User: The target is a response regulator transcription factor from Variovorax, possibly just one domain of it.

Target sequence: MNSEEAKLASLRQKEWHVIRAVVEASIAPNKTLASRLFVTEHTFRNHLTSIYQKLGVTKRLELYIYAIWYQLDVVPE

Starting nanobody, numbered sequentially along the chain: QVQLQESGGGLVQAGGSLRLSCAVSGITVSEANTYWYRQAPGKQRELVAIIPSLGFLLYADSAKGRFTISRDNTKNTVYLQMDNLKPEDTAVYYCNARRDGRQYWGQGTQVTVSS

The predicted pose of the binder on its target:
């Protein structure tokens, strides 16, 4: 298992939902994305912090780029 | 119905250039993440370049410095400019667009680089 596979295996289901929301609406405010996921903005920010630590990124734009590169927004055919 | 159609492939001598086009209908390219892939005979499909909706340009190592991805929003088209082509670039080139958790593929365009 390579380093990227290990990082991705550590992600919880709600964290995957957050990643996909970030990719789908990259410029939307955290409050908007939190609302779409039916969580508070505080809870959404906590999910982001956890994702940042697990993937080794530091901010939402970096998460977006990471997710695009590793294609975390869709399942391969 | 979403459709992607690649064009611009062909036979070219090493050192030459080609510009591939991916004409998109059914979705707006500025709202999608668009990828170029290639697949050579007997090899797995590999990523070449990405232009996400935000417009950053991302390249695989094999493409850096030789290939340029771009987007024309008025024509709803994504391009791959390929310069200094090498025989190793011989492949079928595919565009792929991803939006709203769905992805769409074109049928591919053949690029053949002779030595």
């Amino acid at each position: 298992m390579n380093s990227e596979e290990a990082k991705l295996a550590s992600l919880r289901q709600k964290e995957w939902h957050v990643i996909r929301a970030v990719v789908e609406a990259s410029i939307a405010p955290n409050k908007t994305l939190a609302s779409r996921l039916f969580v508070t903005e505080h809870t959404f920010r906590n999910h982001l912090t956890s994702i940042y630590q697990k993937l080794g990124v530091t901010k939402r734009l970096e998460l977006y780029i990471y997710a695009i590169w590793y294609q975390l927004d869709v399942v391969p055919e | 119905q979403v459709q992607l159609q690649e064009s611009g492939g062909g036979l070219v001598q090493a050192g030459g250039s080609l510009r591939l086009s991916c004409a998109v209908s059914g979705i707006t390219v500025s709202e999608a993440n668009t990828y170029w892939y290639r697949q050579a005979p007997g090899k797995q499909r590999e990523l070449v370049a990405i232009i996400p909706s935000l417009g950053f340009l991302l390249y695989a190592d094999s493409a850096k410095g030789r290939f340029t991805i771009s987007r024309d929003n008025t024509k709803n088209t994504v391009y791959l400019q390929m310069d200094n082509l090498k025989p190793e670039d011989t492949a079928v080139y595919y565009c792929n667009a991803r939006r709203d958790g769905r992805q769409y593929w074109g049928q591919g365009t053949q690029v053949t680089v002779s030595s």

All structures and binding effects here are model predictions, so experiments might show something different.

The first mutant is L58Y, in the binder's CDR2, where Leu58 rests against the target's Trp69. Which word fits its predicted binding: stronger or weaker?

Reply: Weaker, by a lot. The mutant has no reliable placement on the target, so its contacts are unknown. Tyrosine may be too bulky or polar for this hydrophobic spot. The starting sequence remains the working design.

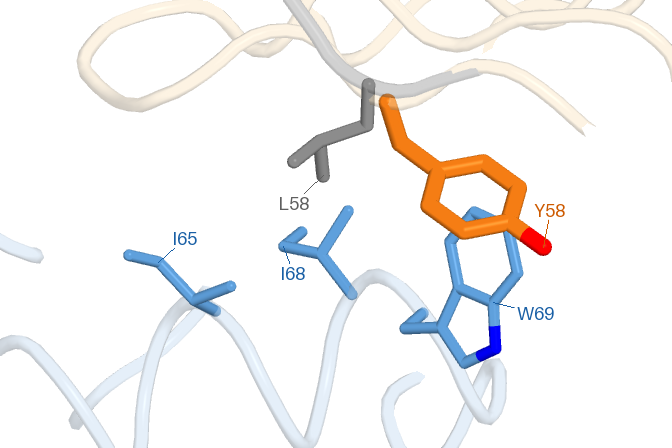
Close-up of L58Y by the target's Ile65, Ile68 and Trp69, with the old side chain gray, the new one orange and target residues blue. Here and below, any dashes link polar atoms that lie close in one sampled model; some don't hold up in repeat predictions, and the text doesn't count them.

User: Also in CDR2, Phe56 touches the target's Leu61. Would F56Y be a step backward?

Reply: No, it is predicted to be a step forward. Tyr56 keeps Leu61 and also meets the target's Tyr64 and Ile65. The added hydroxyl makes no evident hydrogen bond, so the gain probably comes from the ring covering more of the helix. F56Y enters the working design.

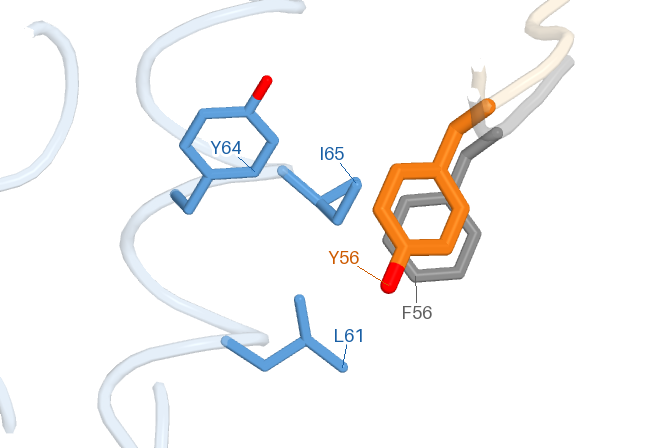
F56Y with the target's Leu61, Tyr64 and Ile65.

User: Leu54 in CDR2 lies against the target's Ser26 and Tyr64, and its backbone hydrogen-bonds to Tyr64. What would you expect from L54E?

Reply: Expect much weaker binding, with no dependable model of the complex. Glutamate likely puts a charge where a nonpolar side chain was covering an aromatic ring. Leu54 stays.

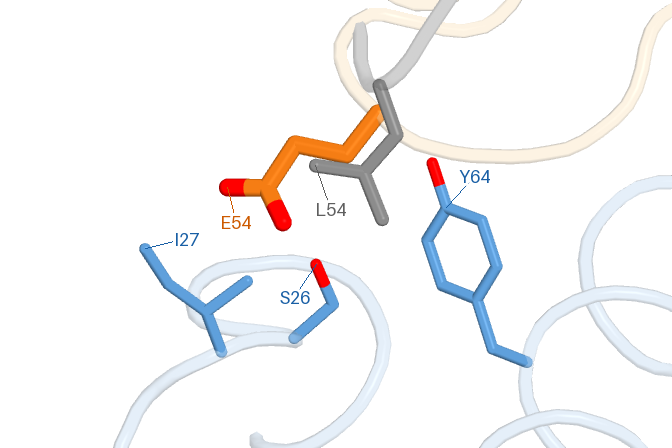
L54E with the target's Ser26, Ile27 and Tyr64.

User: In CDR1, Asn33 touches the target's Ile68 and hydrogen-bonds to its Asp73. Is N33E predicted to bind more strongly or more weakly?

Reply: Far more weakly, and where it would sit is uncertain. Asparagine can donate a hydrogen bond to Asp73, whereas glutamate would probably repel it. The edit is dropped.

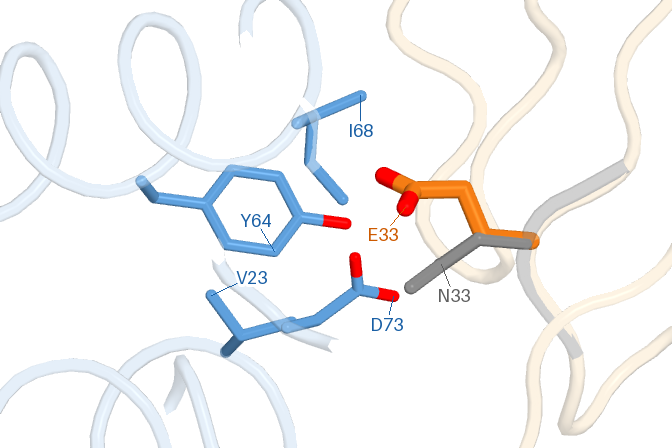
N33E with the target's Val23, Tyr64, Ile68 and Asp73.

User: N33S changes that same asparagine, and comes with L58F, where the leucine now contacts the target's Ile65 and Trp69. Would the pair set the binder back?

Reply: Yes, predicted binding worsens sharply, and no convincing arrangement emerges. Serine may be too short to reach Asp73, and phenylalanine may crowd the helix, as tyrosine might have. Either could be responsible, and neither is kept.

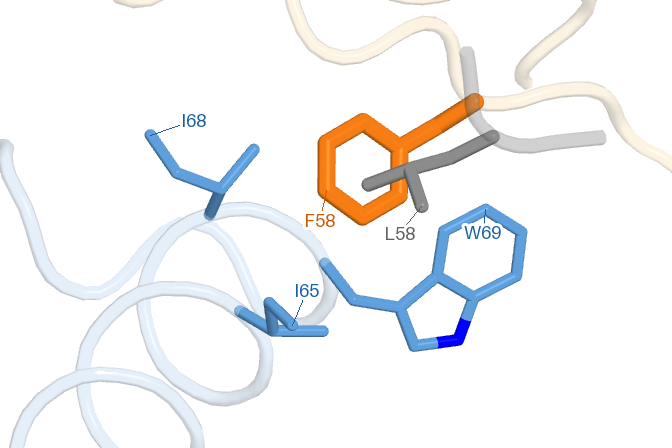
L58F with the target's Ile65, Ile68 and Trp69.

User: In CDR3, Arg98 hydrogen-bonds to the target's Gln71 and leans on Gln71 and Val74. What should I expect from R98N?

Reply: Stronger binding, probably. Asn98 hydrogen-bonds to both Gln71 and Asp73 of the target, and the binder's Asn96 gains a bond to Gln71. The binder's Tyr35 and Leu58 take over from Asn33 and Ile50 against the target's Ile68, while Leu54 leaves the target's Ser26. A compact amide seems to suit this loop, allowing a fuller hydrogen-bond network. R98N joins the working design.

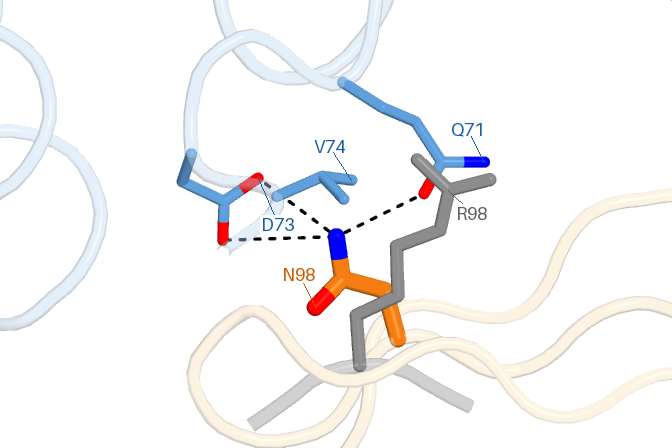
R98N with the target's Gln71, Asp73 and Val74.

User: Leu58 now touches the target's Ile65, Ile68 and Trp69, and Gly101 in CDR3 makes a backbone-to-backbone hydrogen bond with the target's Val75. With L58V and G101L together, is modelled binding stronger or weaker?

Reply: Much weaker, with no trustworthy binding position. Valine may be too short to span those three hydrophobic residues, or leucine may sit poorly at 101. The effects can't be separated, and both edits are discarded.

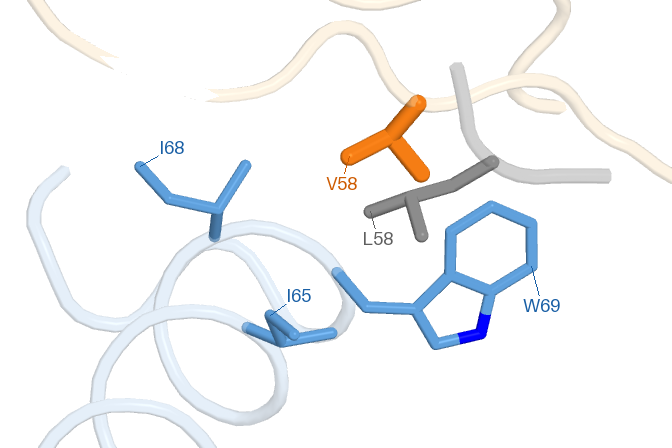
L58V with the target's Ile65, Ile68 and Trp69.

User: Another pair replaces that glycine through G101R and adds P52A in CDR2, where the proline rests on the target's Ile68. Is that a step backward?

Reply: No, a step forward in the predictions. Arg101 keeps the backbone bond to Val75, forms a salt bridge with the target's Glu24, and lies against its Arg20, Asp73 and Val75. Ala52 only grazes the target's Tyr64 and Ile68. The salt bridge may outweigh the like charge of nearby Arg20, though this mutant can't divide the credit between its edits. Both go into the working design.

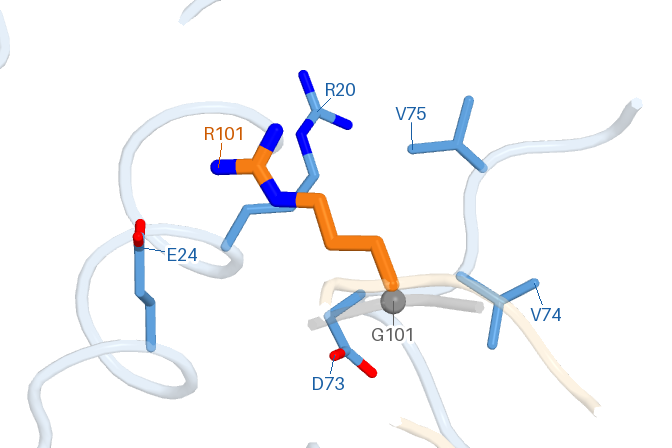
G101R with the target's Arg20, Glu24, Asp73, Val74 and Val75.

User: Asn98 bonds to the target's Gln71 and Asp73. What would you expect if N98R restored the arginine in this new setting?

Reply: Expect far weaker binding. Arg98 bonds to Gln71 and touches Val74, but misses Asp73. The binder also loses contacts from Asn96 to Gln71, Tyr35 to Ile68 and Tyr56 to Tyr64. New ones from its Asn33 and Ala52 to the target's Tyr64, and Leu54 to the target's Ile27, apparently don't compensate. The long side chain again seems to disturb the network, so Asn98 stays.

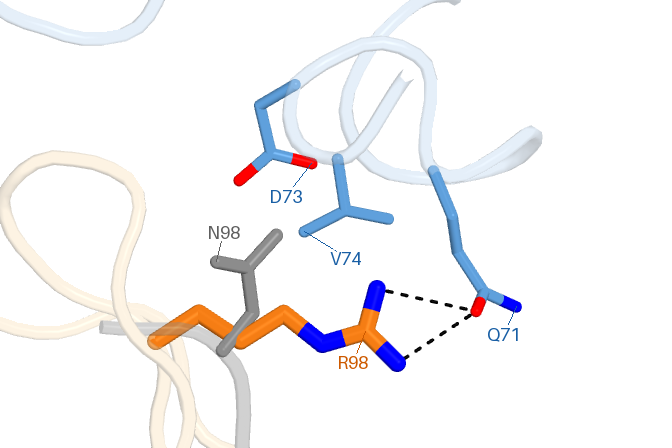
N98R with the target's Gln71, Asp73 and Val74.

User: Nearby in CDR3, Asn96 hydrogen-bonds to the target's Gln71. Does N96S come out stronger or weaker?

Reply: Weaker, as predicted. Ser96 makes no lasting contact, probably because it is too short. The binder's Asn98 and Arg101 also lose the target's Asp73, while settling against its Val74 and Glu24 respectively. Asn96 may help position its neighbors, and it is retained.

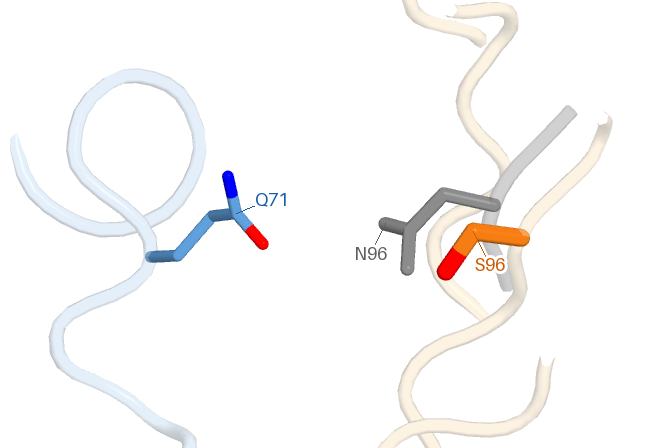
N96S with the target's Gln71.

User: Arg101 pairs with the target's Glu24, touches Arg20, Asp73 and Val75, and bonds to the Val75 backbone. Would R101D be a setback?

Reply: Yes, modelled binding worsens greatly. The binder adopts a different pose, in which Asp101 just brushes the target's Arg12. Although the original site includes Arg20, repulsion from Glu24 and Asp73 likely dominates there. Arg101 stays.

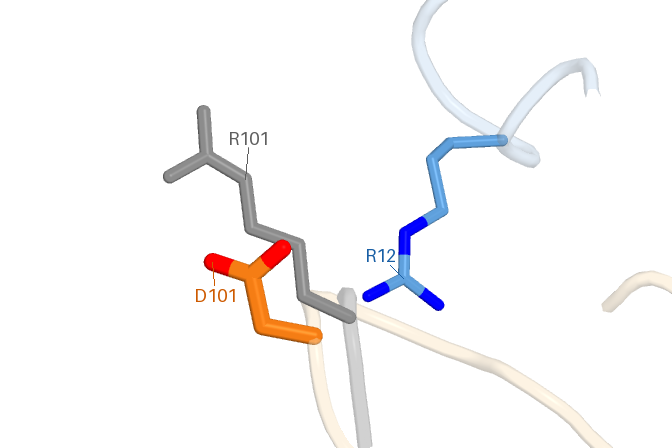
R101D with the target's Arg12.

User: Tyr35 in CDR1 hydrogen-bonds to the backbone of the target's Ile68 and presses on Ile68 and Gln71, while Asn98 bonds to Gln71 and Asp73. What would you expect from Y35D with N98D?

Reply: Much weaker binding, likely, with no well-defined complex. Asp35 gives up the ring and its reach, while Asp98 swaps a hydrogen-bond donor for a negative charge beside Asp73. Either could do the damage, and the working design takes neither.

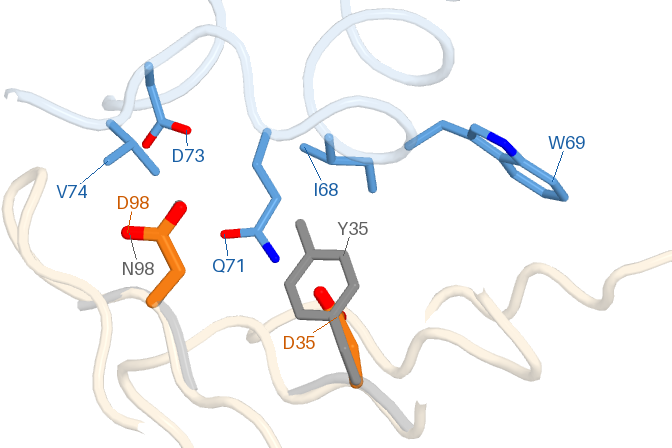
Y35D and N98D with the target's Ile68, Trp69, Gln71, Asp73 and Val74.

User: Arg102 in CDR3 has no consistent contact with the target. Is R102H stronger or weaker?

Reply: Neither; predicted binding is about equal. His102 makes no consistent contact either, so this side chain probably contributes little. The working design keeps Arg102.

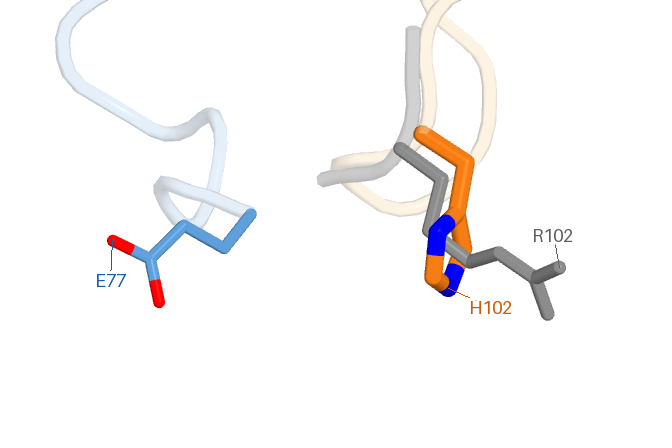
R102H with the target's Glu77.

User: R102Y changes that same position, alongside Y35M at the tyrosine touching the target's Ile68 and Gln71. Would this mutant lose ground?

Reply: Yes, predicted binding falls steeply, and its placement is unresolved. Methionine lacks both the ring and the hydroxyl that can bond to the Ile68 backbone. Since position 102 tolerates histidine, Y35M is the likelier cause, though it isn't isolated here. Neither edit is carried forward.

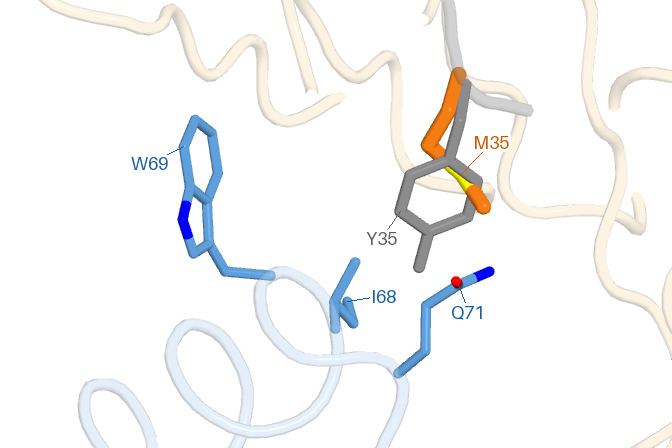
Y35M with the target's Ile68, Trp69 and Gln71.

User: Back at Arg101, with its salt bridge to the target's Glu24 and backbone bond to Val75, what would you expect from R101N?

Reply: Expect weaker binding. Asn101 still touches Val75, keeps that backbone bond and adds a hydrogen bond to the backbone of the target's Asp73. But the salt bridge is gone, and the binder's Asn98 loses the target's Gln71. With neutral asparagine costing less than negative aspartate, arginine's positive charge and reach appear to matter. It stays.

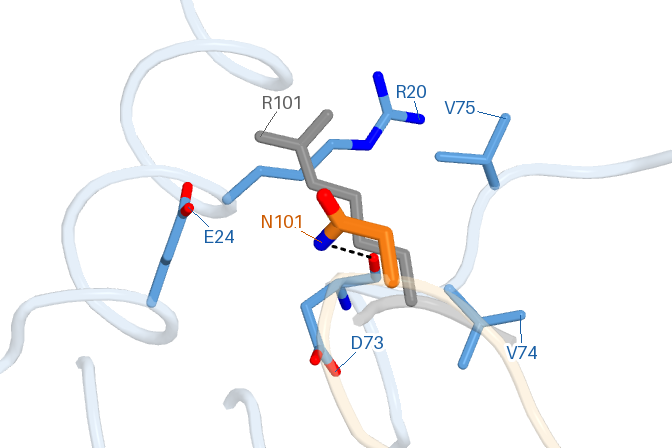
R101N with the target's Arg20, Glu24, Asp73, Val74 and Val75.

User: In CDR3, Asn98 bonds to the target's Gln71 and Asp73, and Gln103 bonds to Gln71 while touching Gln71 and Val74. Do N98Y and Q103F together make predicted binding stronger or weaker?

Reply: Far weaker. Tyr98 touches and bonds to Asp73, and Phe103 rests on Gln71 and Val74, but neither bonds to Gln71. The binder's Arg101 loses Asp73 and Val75, including the backbone bond, and lies against Glu24. Its Ala52 and Leu54 gain the target's Tyr64 and Ile27. The rings plausibly disrupt the polar network, though their separate effects are unknown. Both are dropped.

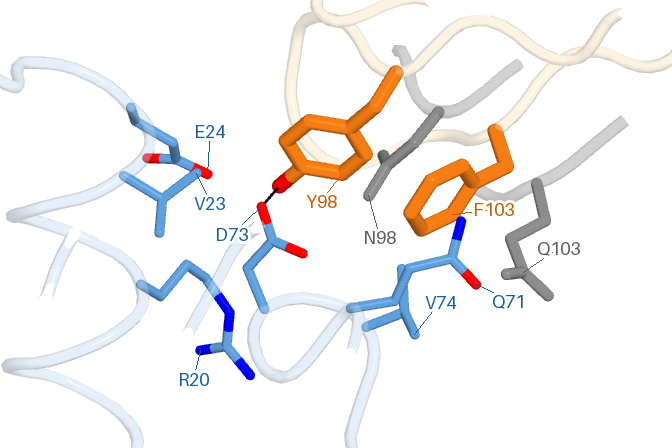
N98Y and Q103F with the target's Arg20, Val23, Glu24, Gln71, Asp73 and Val74.

User: Tyr59 in CDR2 only skims the target's Trp69. Would Y59L be a step backward?

Reply: No, in the predictions it is more like standing still. Leu59 skims Trp69 too, which suggests a position at the margin of the interface. Tyr59 stays.

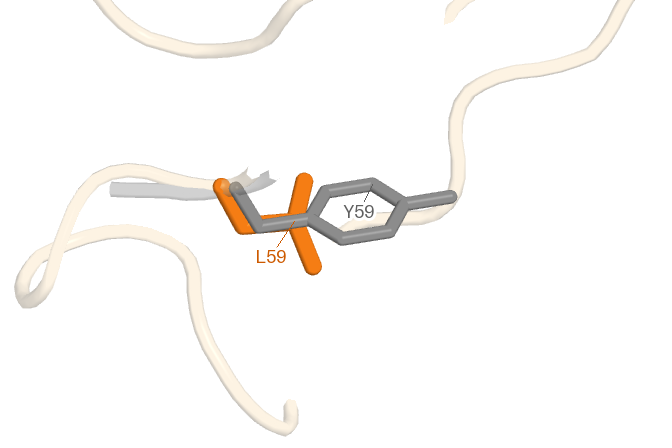
Close-up of Y59L, with no target residue near enough to be drawn.

User: Which design is best overall?

Reply: The working design carrying P52A, F56Y, R98N and G101R. It is predicted to bind far better than the start, with a confidently modelled interface.

Its sequence: QVQLQESGGGLVQAGGSLRLSCAVSGITVSEANTYWYRQAPGKQRELVAIIASLGYLLYADSAKGRFTISRDNTKNTVYLQMDNLKPEDTAVYYCNANRDRRQYWGQGTQVTVSS

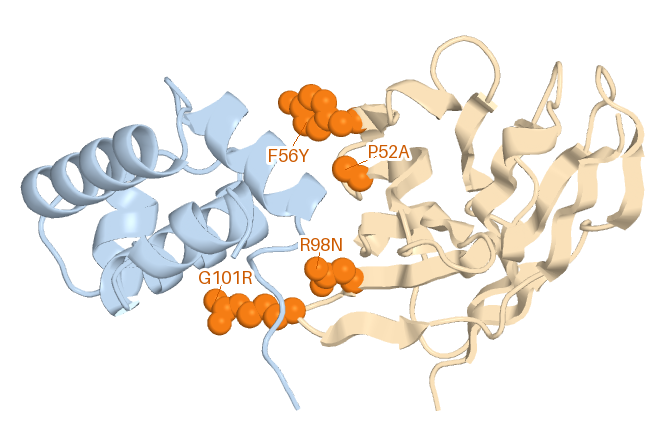
The final complex, with the target pale blue, the binder pale orange and side chains that differ from the start as orange spheres.

User: What does this target want from a binder?

Reply: The predictions favor hydrophobic cover for its helix at Tyr64, Ile65, Ile68 and Trp69. The binder's Leu47 and Ile50 meet Trp69, Leu54 and Tyr56 meet Tyr64, and Leu58 spans Ile65, Ile68 and Trp69. Leucine looks the right size at 58, although only tyrosine is compared with it as a lone edit.

The target's loop from Gln71 to Val75 favors neutral hydrogen-bonding side chains. The binder's Tyr37, Asn96, Asn98 and Gln103 all bond to Gln71, with Asn98 also reaching Asp73. Tyr35 links the two regions, touching Gln71 and bonding to the Ile68 backbone. At binder position 101, the predictions favor a long, positive side chain that reaches the target's Glu24 while the backbone pairs with Val75.

They disfavor acidic residues at binder positions 33, 54 and 101, a shorter side chain at 96 and arginine at 98. Replacing Tyr35 or putting rings at 98 and 103 also looks risky, though that evidence comes from paired edits. Positions 59 and 102 make little difference with the single edits tried.